# Nanobody substitutions against a porphobilinogen deaminase C-terminal domain-containing protein

The target is the porphobilinogen deaminase C-terminal domain-containing protein from a Verrucomicrobiota bacterium; the sequence shown may be one domain of it.

Target: MRAIVGSANDHEMLLCLRAEREFLRLLQGDCNSPVAVLATIENGMMKLRAQVFDQPSVAPREARVEGTCDDGEGLAGELLRQINGEQE

Starting nanobody, numbered straight along the chain as shown: QVQLVESGGGLVQPGGSLRLSCAASGSTSSLSMMGWYRQAPGEQRESVASMSRYGGILYADSVKGRFTISRDNAKNTVALQMNSLKPEDTAVYYCHALGLSFRGSYQYWGQGTQVTVSS

A model of the two together, with the target as the first chain:
């Protein structure tokens, strides 16, 4: 657990919110499925994960990505590509 | 470390309405999904409605058009408005939440509230 100063914590929370929102924006053109999405920042590294629930009782599509917290929107795009199976 | 408390169940006549409410407390910042499941005697627990904190919604086919899920992210509450109730809706209704972490996920369940639709 890193030490957090109040204003730095607020900025990191905003960056995480932006990344999560960008993922949802990109996905929404594709489906209305419920999404669990999480961004966290540790030592300047953003970790972004999502699960997309297309049907009841069916395993969600999911993926994880990591990168600089300054490019959360780029990470969101990469996460969507992995969720959709477009990476390889 | 999330607790879910349901309210609003009861006995209602066919065609009636009930509103279920669920409040989450504890470490709620990680809750990505909240929703409702139900279980009738002798049946498997089934998803009724679920909603992400970002607005995505999934309903069971049997309740579409009759039930409406809503969520207040600031209060960490989820509600289910149940209209045009039928005897087939009789079940224990459970609040459900999903907490996501980078490596795993956590599911949380309420104690259940009985809904009975009968003349």
């Amino acid at each position: 657990m890193r030490a957090i100063v109040g204003s730095a914590n607020d900025h990191e929370m905003l960056l995480c919110l932006r990344a999560e929102r960008e993922f949802l924006r990109l996905l929404q053109g594709d489906c209305n499925s419920p999404v669990a999405v999480l961004a966290t920042i540790e030592n300047g590294m953003m970790k972004l994960r999502a699960q997309v629930f297309d049907q009841p009782s069916v395993a969600p599509r999911e993926a994880r990505v990591e990168g600089t917290c300054d490019d959360g929107e780029g990470l969101a795009g990469e996460l969507l590509r992995q969720i959709n199976g477009e990476q390889e | 470390q999330v607790q879910l408390v349901e309210s609003g169940g009861g006995l209602v006549q066919p065609g009636g309405s009930l509103r279920l409410s669920c409040a989450a407390s504890g470490s709620t910042s990680s809750l990505s999904m909240m929703g409702w499941y139900r279980q009738a005697p002798g049946e498997q627990r089934e998803s009724v409605a679920s909603m992400s904190r970002y607005g995505g919604i999934l309903y069971a086919d049997s309740v579409k058009g009759r039930f409406t899920i809503s969520r207040d992210n600031a209060k960490n509450t989820v509600a289910l408005q149940m209209n045009s109730l039928k005897p087939e809706d009789t079940a224990v209704y459970y609040c459900h939440a999903l907490g996501l972490s980078f490596r795993g996920s956590y599911q949380y369940w309420g104690q259940g509230t009985q809904v009975t639709v009968s003349s």

Every structure and every effect on binding below is a model's reasonable guess, computed and not measured.

## 1. Substitutions at 57, 100 and 102

In CDR2, I to V at position 57 changes a residue that only grazes the target's N32 and P34. Two more substitutions fall in CDR3. L to M at position 100 replaces a side chain packed against target A36, V37, L38, R49 and Q51. F to V at position 102 removes a ring lying on target K47, L48, R49, R64 and E66; the backbone there also H-bonds to R64.

Together they are predicted to be severely damaging, and the incumbent stays. The model settles on no arrangement for this mutant, so its contacts can't be read. Perhaps V, smaller and without a ring, covers too little at 102, but the three changes are not separated.

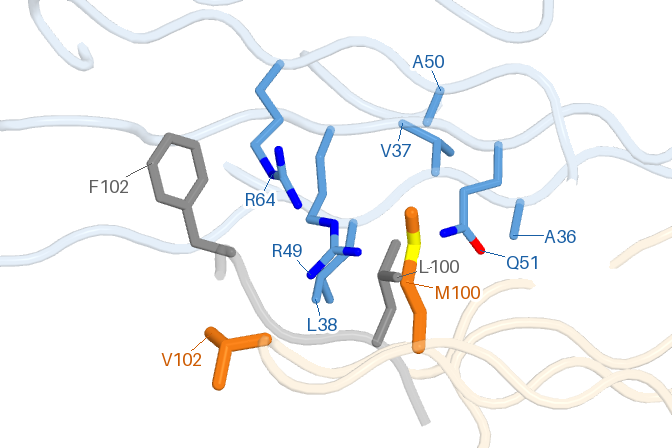
L to M at position 100 and F to V at position 102, with the old side chains gray, the new ones orange and target residues including V37, L38, R49 and R64 blue. These views use one predicted model apiece and draw its polar contacts as dashes; the text follows the consensus of the predictions, so the two can differ.

## 2. Substitution at 102

F to W at position 102 stands alone. The F packs on target K47, L48, R49, R64 and E66, with its backbone H-bonded to R64.

This substitution is predicted to be advantageous, and W102 joins the incumbent. The W still packs on K47, L48, R49 and R64 and keeps the backbone H-bond, though the contact with E66 goes, as does binder L98's with target F53. A likely reason is the larger aromatic surface W offers to this strand region.

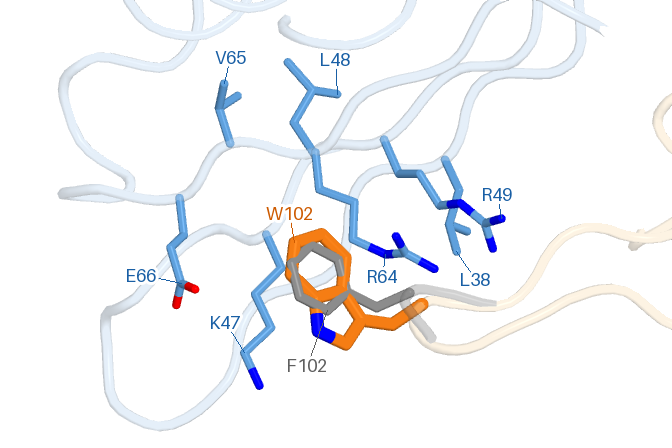
F to W at position 102, beside target K47, L48, R49 and R64.

## 3. Substitutions at 33, 52, 58 and 102

M to I at position 33, in CDR1, replaces a side chain on target P34 and F53. CDR2 has S to D at position 52, where S touches P34 and V35, and L to H at position 58, where L covers P34, F53, D54, Q55 and P56. In CDR3, W to P at position 102 removes the ring just described.

Predicted affinity falls sharply, and the incumbent is kept. I33 actually gains V35 and A36, and binder R53 forms a salt bridge with target E20. But D52 merely skims V35, H58 keeps only P34, and P102 moves to L38 and T40 without the backbone H-bond to R64. The loss of apolar and aromatic surface at 58 and 102 may outweigh the gains.

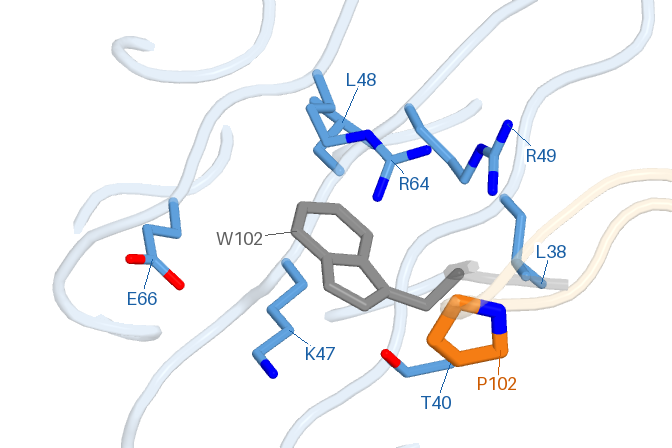
W to P at position 102, with target L38, T40, K47, L48 and R64.

## 4. Substitutions at 29, 58 and 98

S to D at position 29 changes a CDR1 residue with no steady target contact. L to F at position 58 alters the CDR2 side chain over target P34, F53, D54, Q55 and P56. L to F at position 98, in CDR3, enlarges a residue that lightly meets A36, Q51 and F53.

The set is predicted to destabilize the complex severely, so none of it is carried forward. No dependable pose emerges. Both F residues are bulkier than L and may crowd their surroundings, but the contacts can't confirm this or say which substitution matters most.

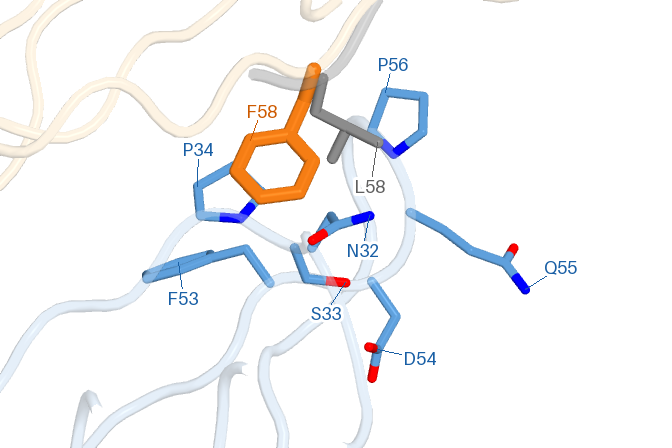
L to F at position 58, laid onto the earlier design's pose, near target P34, F53, Q55 and P56.

## 5. Substitutions at 28, 33 and 107

T to I at position 28 in CDR1 and Q to H at position 107 in CDR3 both change residues without steady target contacts. M to L at position 33, also in CDR1, alters the side chain resting on target P34 and F53.

This mutant is predicted to stabilize the complex, and all three substitutions are carried forward. L33 keeps P34 and F53 and adds A36, a plausible benefit of apolar packing. I28 and H107 still make no steady contact, so their share is unexplained. Elsewhere, L98 packs on F53 again.

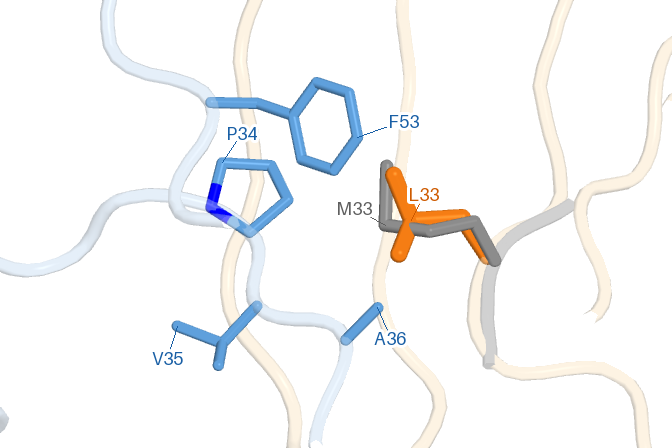
M to L at position 33, with target P34, V35, A36 and F53.

## 6. Substitutions at 52, 56, 58 and 101

Three substitutions lie in CDR2: S to V at position 52, where S packs on target P34 and V35; G to H at position 56, where G skims N32, S33 and P34; and L to R at position 58, where L packs on P34, F53, D54, Q55 and P56. S to N at position 101, in CDR3, changes a residue whose backbone H-bonds to R49.

Predicted affinity drops, and the incumbent holds. The whole pose shifts. R58 now packs on L27, N32 and V35 and H-bonds to the backbone of C31, while H56 sits on L24. N101 keeps its backbone H-bond. Putting a charged side chain where L lay on P34 and P56 may be costly, though the other changes are mixed in.

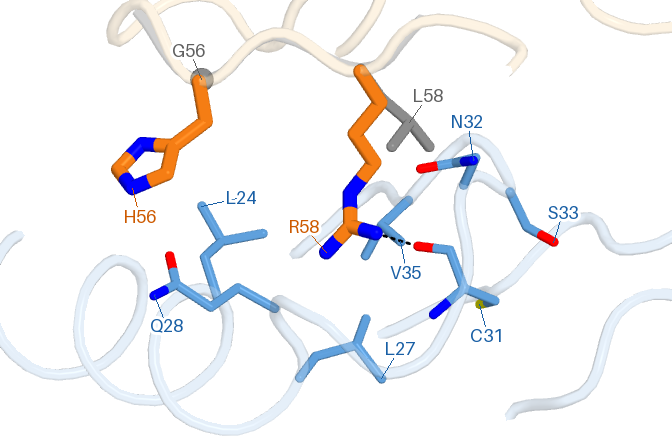
L to R at position 58 and G to H at position 56, with the old binder laid onto the new pose and target L24, L27, C31, N32 and V35 drawn.

## 7. Substitutions at 56, 100, 101 and 104

G to S at position 56 adds a small polar side chain in CDR2, where G only brushes target N32, S33 and P34. In CDR3, L to I at position 100 reshapes the residue on A36, V37, L38, R49 and Q51. S to G at position 101 and G to R at position 104 change two residues that each hold R49 through a backbone H-bond.

The combination is predicted to be advantageous, and all four substitutions enter the incumbent. S56 packs on P34, and its side chain H-bonds to the backbone of N32, a plausible gain from added polarity. I100 exchanges Q51 for A50, both backbone H-bonds persist, and binder S105 gains an H-bond to R49. No single change can take the credit.

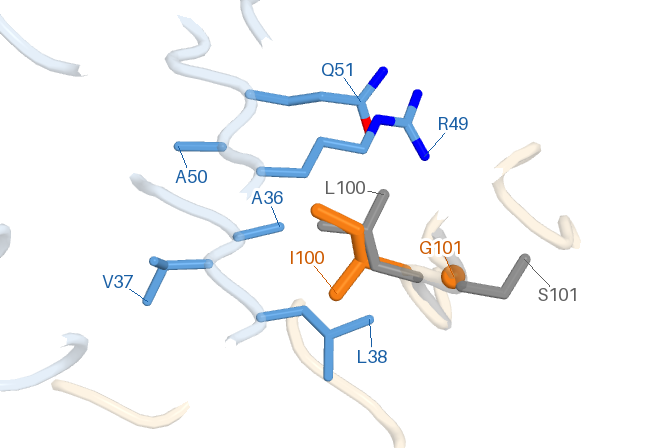
L to I at position 100 and S to G at position 101, with target A36, V37, L38, R49 and A50.

## 8. Substitutions at 50, 56, 100 and 102

In CDR2, S to F at position 50 enlarges a residue that grazes target P34, and S to T at position 56 alters the one bound to N32's backbone. In CDR3, I to S at position 100 replaces the side chain on A36, V37, L38, R49 and A50, and W to E at position 102 replaces the ring on K47, L48, R49, R64 and E66.

This mutant is predicted to be highly damaging; the incumbent is unchanged. Its pose is too uncertain to interpret. Still, S is small and polar for an apolar pocket, and E places a negative charge near target E66, so both are reasonable suspects.

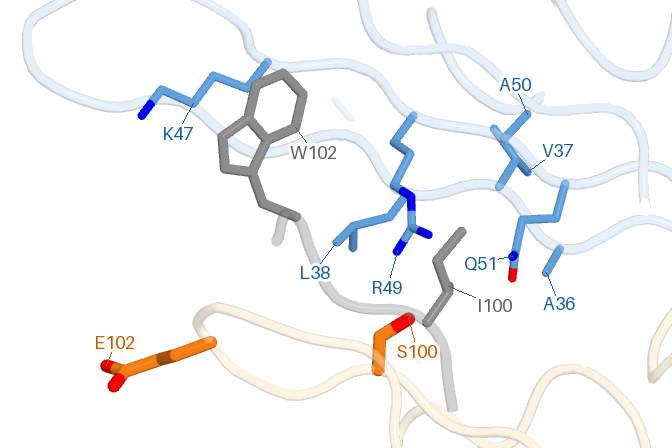
W to E at position 102 and I to S at position 100, laid onto the earlier design's pose near target V37, L38, K47 and R49.

## 9. Substitution at 103

R to T at position 103 is a lone CDR3 substitution. The R holds target R64 through a backbone H-bond.

It is predicted to be tolerated, with affinity essentially level, and it is not carried forward. T103 keeps the same backbone H-bond, which suggests that the side chain matters little here. Binder Y54 loses its packing on V35, without visible consequence.

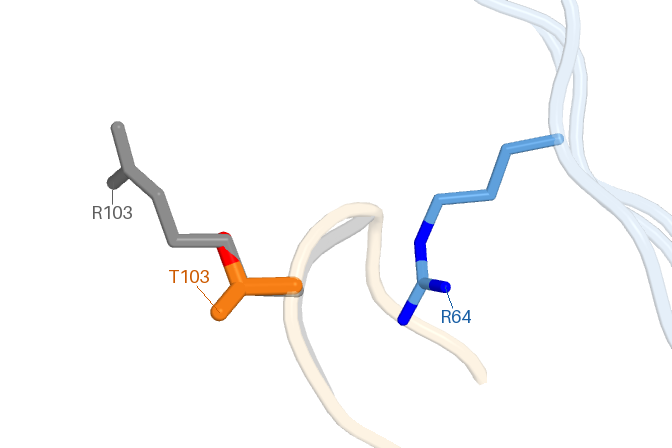
R to T at position 103, beside target R64.

## 10. Substitutions at 50, 100, 104 and 105

S to L at position 50 changes the CDR2 residue grazing target P34. The rest are in CDR3: I to M at position 100, on A36, V37, L38, R49 and A50; R to F at position 104, whose backbone H-bonds to R49; and S to W at position 105, where S H-bonds to R49 and Q51.

The complex is predicted to be greatly destabilized, and the incumbent remains. L50 reaches F53 and W105 packs on R49 and Q51, but M100 retains only L38, and F104 loses its H-bond. The bulk of F and W, so close together, may disturb the loop.

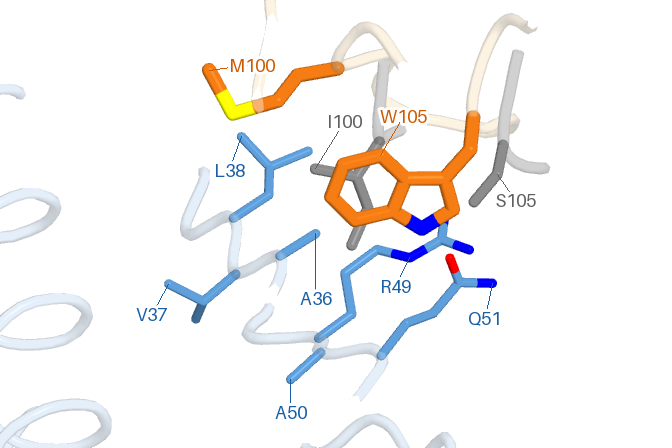
I to M at position 100 and S to W at position 105, with target V37, L38, R49 and Q51.

## 11. Substitutions at 33, 54 and 56

L to M at position 33 alters the CDR1 contact with target P34, A36 and F53. Y to A at position 54 strips a CDR2 ring from L24, V35 and V37. S to T at position 56 changes the residue joined to N32's backbone.

Predicted affinity falls steeply, and nothing is kept. The model offers no reliable placement. M33 is present in the starting design, so the loss of the large Y54 side chain is a likelier contributor, though it is untested alone.

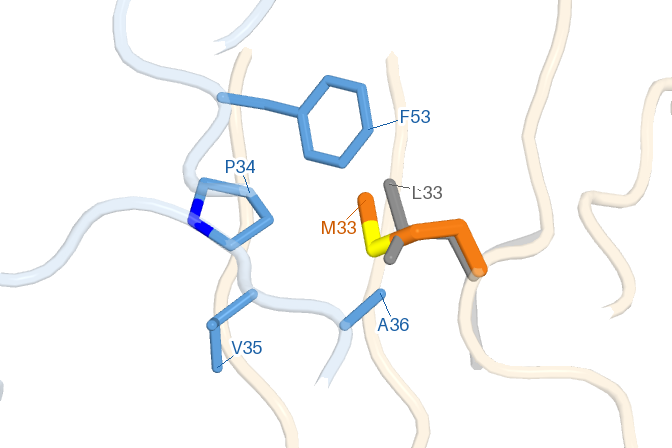
L to M at position 33, laid onto the earlier design's pose near target P34, A36 and F53.

## 12. Substitutions at 58, 100, 102 and 104

L to Y at position 58 changes the CDR2 residue over target P34, D54, Q55 and P56. In CDR3, I to L at position 100 affects the packing on A36 to L38, W to P at position 102 removes the ring over K47, L48 and R64, and R to D at position 104 reverses a charge beside R49.

The prediction is heavily damaging, leaving the incumbent in place. With no trustworthy pose, contacts give no explanation; losing the aromatic surface at 102 is one candidate.

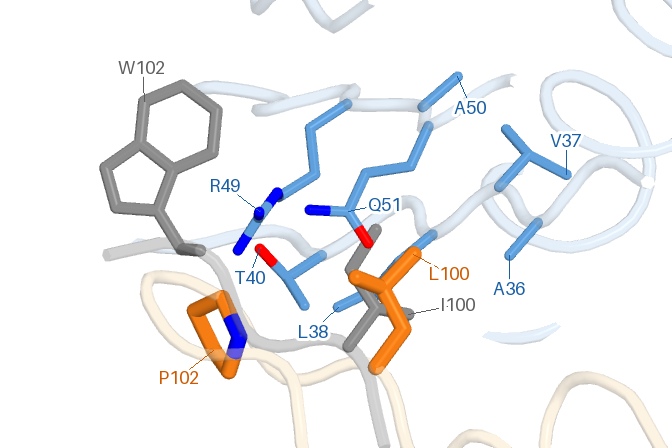
I to L at position 100 and W to P at position 102, with target V37, L38, T40 and R49.

## 13. Substitutions at 33, 54, 101 and 104

L to F at position 33 enlarges the CDR1 side chain on target P34, A36 and F53, and Y to H at position 54 alters the CDR2 ring on L24, V35 and V37. In CDR3, G to A at position 101 and R to F at position 104 modify two residues with backbone H-bonds to R49.

All four together are predicted to be strongly destabilizing, and the incumbent survives. The interface can't be modelled with confidence. H is smaller and more polar than Y, a poorer match for L24, V35 and V37, but blame stays shared.

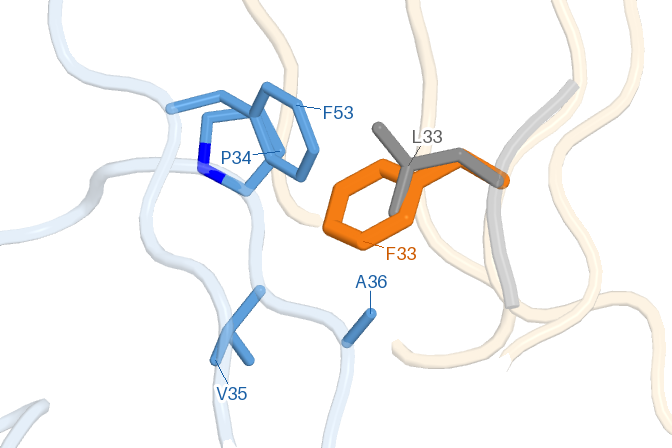
L to F at position 33, laid onto the earlier design's pose near target P34, V35, A36 and F53.

## 14. Substitutions at 54, 100 and 104

Y to L at position 54 replaces the CDR2 ring on target L24, V35 and V37. I to L at position 100 affects the CDR3 packing on A36, V37, L38, R49 and A50, and R to Q at position 104 removes a charge while the backbone there H-bonds to R49.

The mutant is predicted to be damaging, so the incumbent persists. L54 holds only L24, plausibly because it is smaller than Y. L100 packs much as I did, and Q104 keeps its H-bond, but those of S56 to N32 and R103 to R64 disappear.

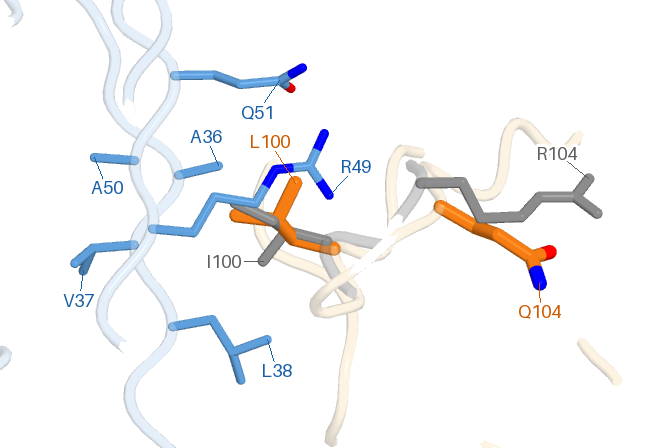
I to L at position 100 and R to Q at position 104, with target A36, V37, L38 and R49.

## 15. Substitutions at 56, 102, 104 and 105

S to F at position 56 enlarges the CDR2 residue bound to target N32's backbone. In CDR3, W to D at position 102 replaces the ring over K47, L48, R49, R64 and E66, R to D at position 104 reverses a charge, and S to A at position 105 removes the H-bonding group that meets R49 and Q51.

Predicted affinity collapses, and the incumbent is retained. No clear pose is available. D102 is small and charged where a broad ring sat, which may well hurt.

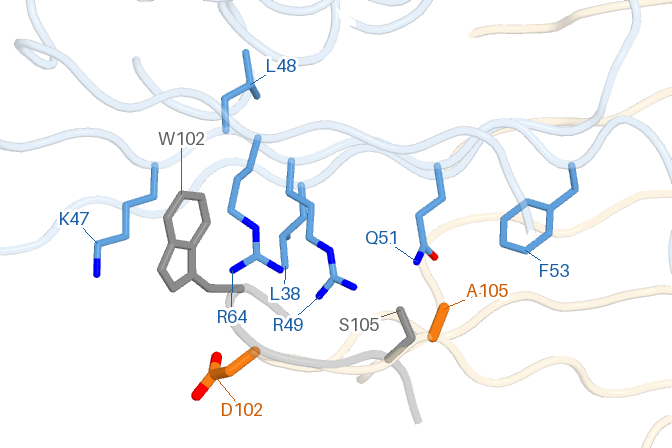
W to D at position 102 and S to A at position 105, with target K47, L48, R49, Q51 and R64.

## 16. Substitutions at 32, 50 and 104

S to H at position 32 changes a CDR1 residue packed on target A36. S to F at position 50 enlarges the CDR2 residue skimming P34, and R to D at position 104 reverses a CDR3 charge near R49.

The trio is predicted to be tolerated, with no meaningful change in affinity, and is not carried forward. H32 keeps A36 and adds a side-chain H-bond to V37's backbone; F50 packs on P34 and F53; D104 retains its backbone H-bond. Lost contacts from Y54 to V35, I100 to A50 and S105 to Q51 may offset these gains.

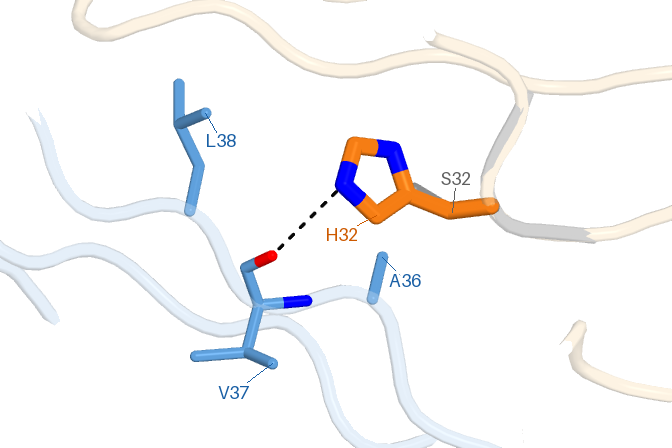
S to H at position 32, with target A36, V37 and L38.

## 17. Substitutions at 57, 101, 102 and 104

I to T at position 57 changes a CDR2 residue grazing target P34. In CDR3, G to T at position 101 and R to D at position 104 alter residues with backbone H-bonds to R49, and W to P at position 102 takes away the ring on K47, L48, R49, R64 and E66.

It is predicted to destabilize the complex, and the incumbent stands. All three CDR3 backbone H-bonds survive, yet P102 packs on L38 and T40 instead. The lost aromatic surface is a plausible cause.

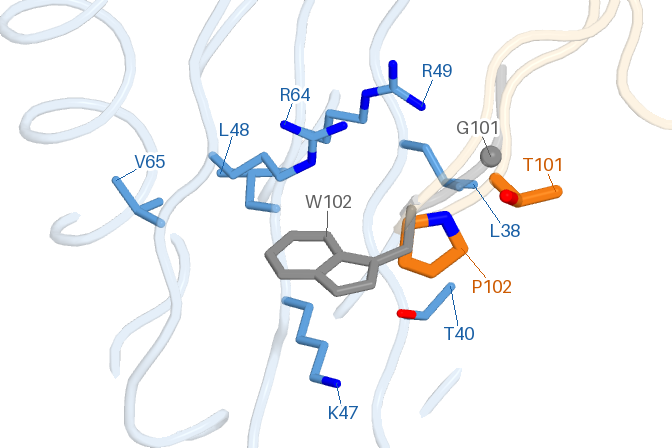
W to P at position 102 and G to T at position 101, with target L38, T40, K47, L48 and R64.

## The overall best

The mutant from section 7 is the final design. It is predicted to bind far better than the start, with a confidently modelled interface.

Final nanobody: QVQLVESGGGLVQPGGSLRLSCAASGSISSLSLMGWYRQAPGEQRESVASMSRYGSILYADSVKGRFTISRDNAKNTVALQMNSLKPEDTAVYYCHALGIGWRRSYHYWGQGTQVTVSS

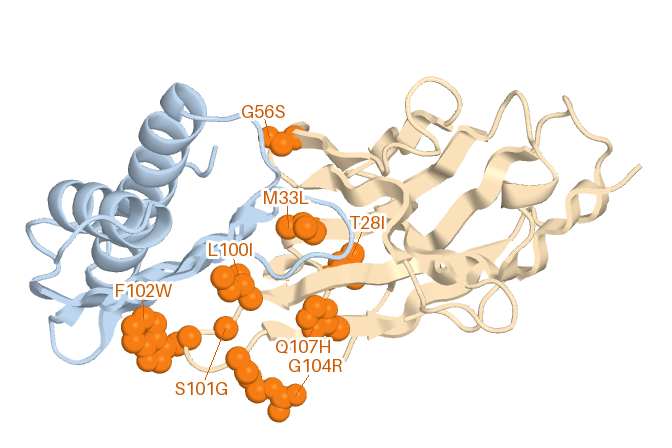
The whole final complex, with the target pale blue, the binder pale orange and the side chains that differ from the start as orange spheres.

## What this target wants from a binder

The predictions favor a broad aromatic side chain at binder position 102, over target K47, L48, R49 and R64. W improves on F in isolation, whereas V, P, E and D appear only in losing mutants, always in company. At position 100, an apolar, branched side chain suits A36, V37 and L38. I belongs to the best design and L works in the start; M and S accompany large losses.

In CDR1 and CDR2, L33, Y54 and L58 cover the apolar patches around P34, F53, L24 and V37. Every replacement tried at 54 or 58 sits in a losing mutant, so keeping Y and L is the safer choice. Small, polar S at 56 fits beside N32, while H, T and F there coincide with losses.

Backbone H-bonds to R49 and R64 recur along CDR3. Position 103 tolerates T by itself, and D at 104 is tolerated in one combination but present in three losing ones. G at 101 is the cautious choice. Above all, the predictions advise against giving up the ring at 102, or placing charge or excess bulk where apolar side chains already fit. Most of these lessons come from combined substitutions and remain provisional.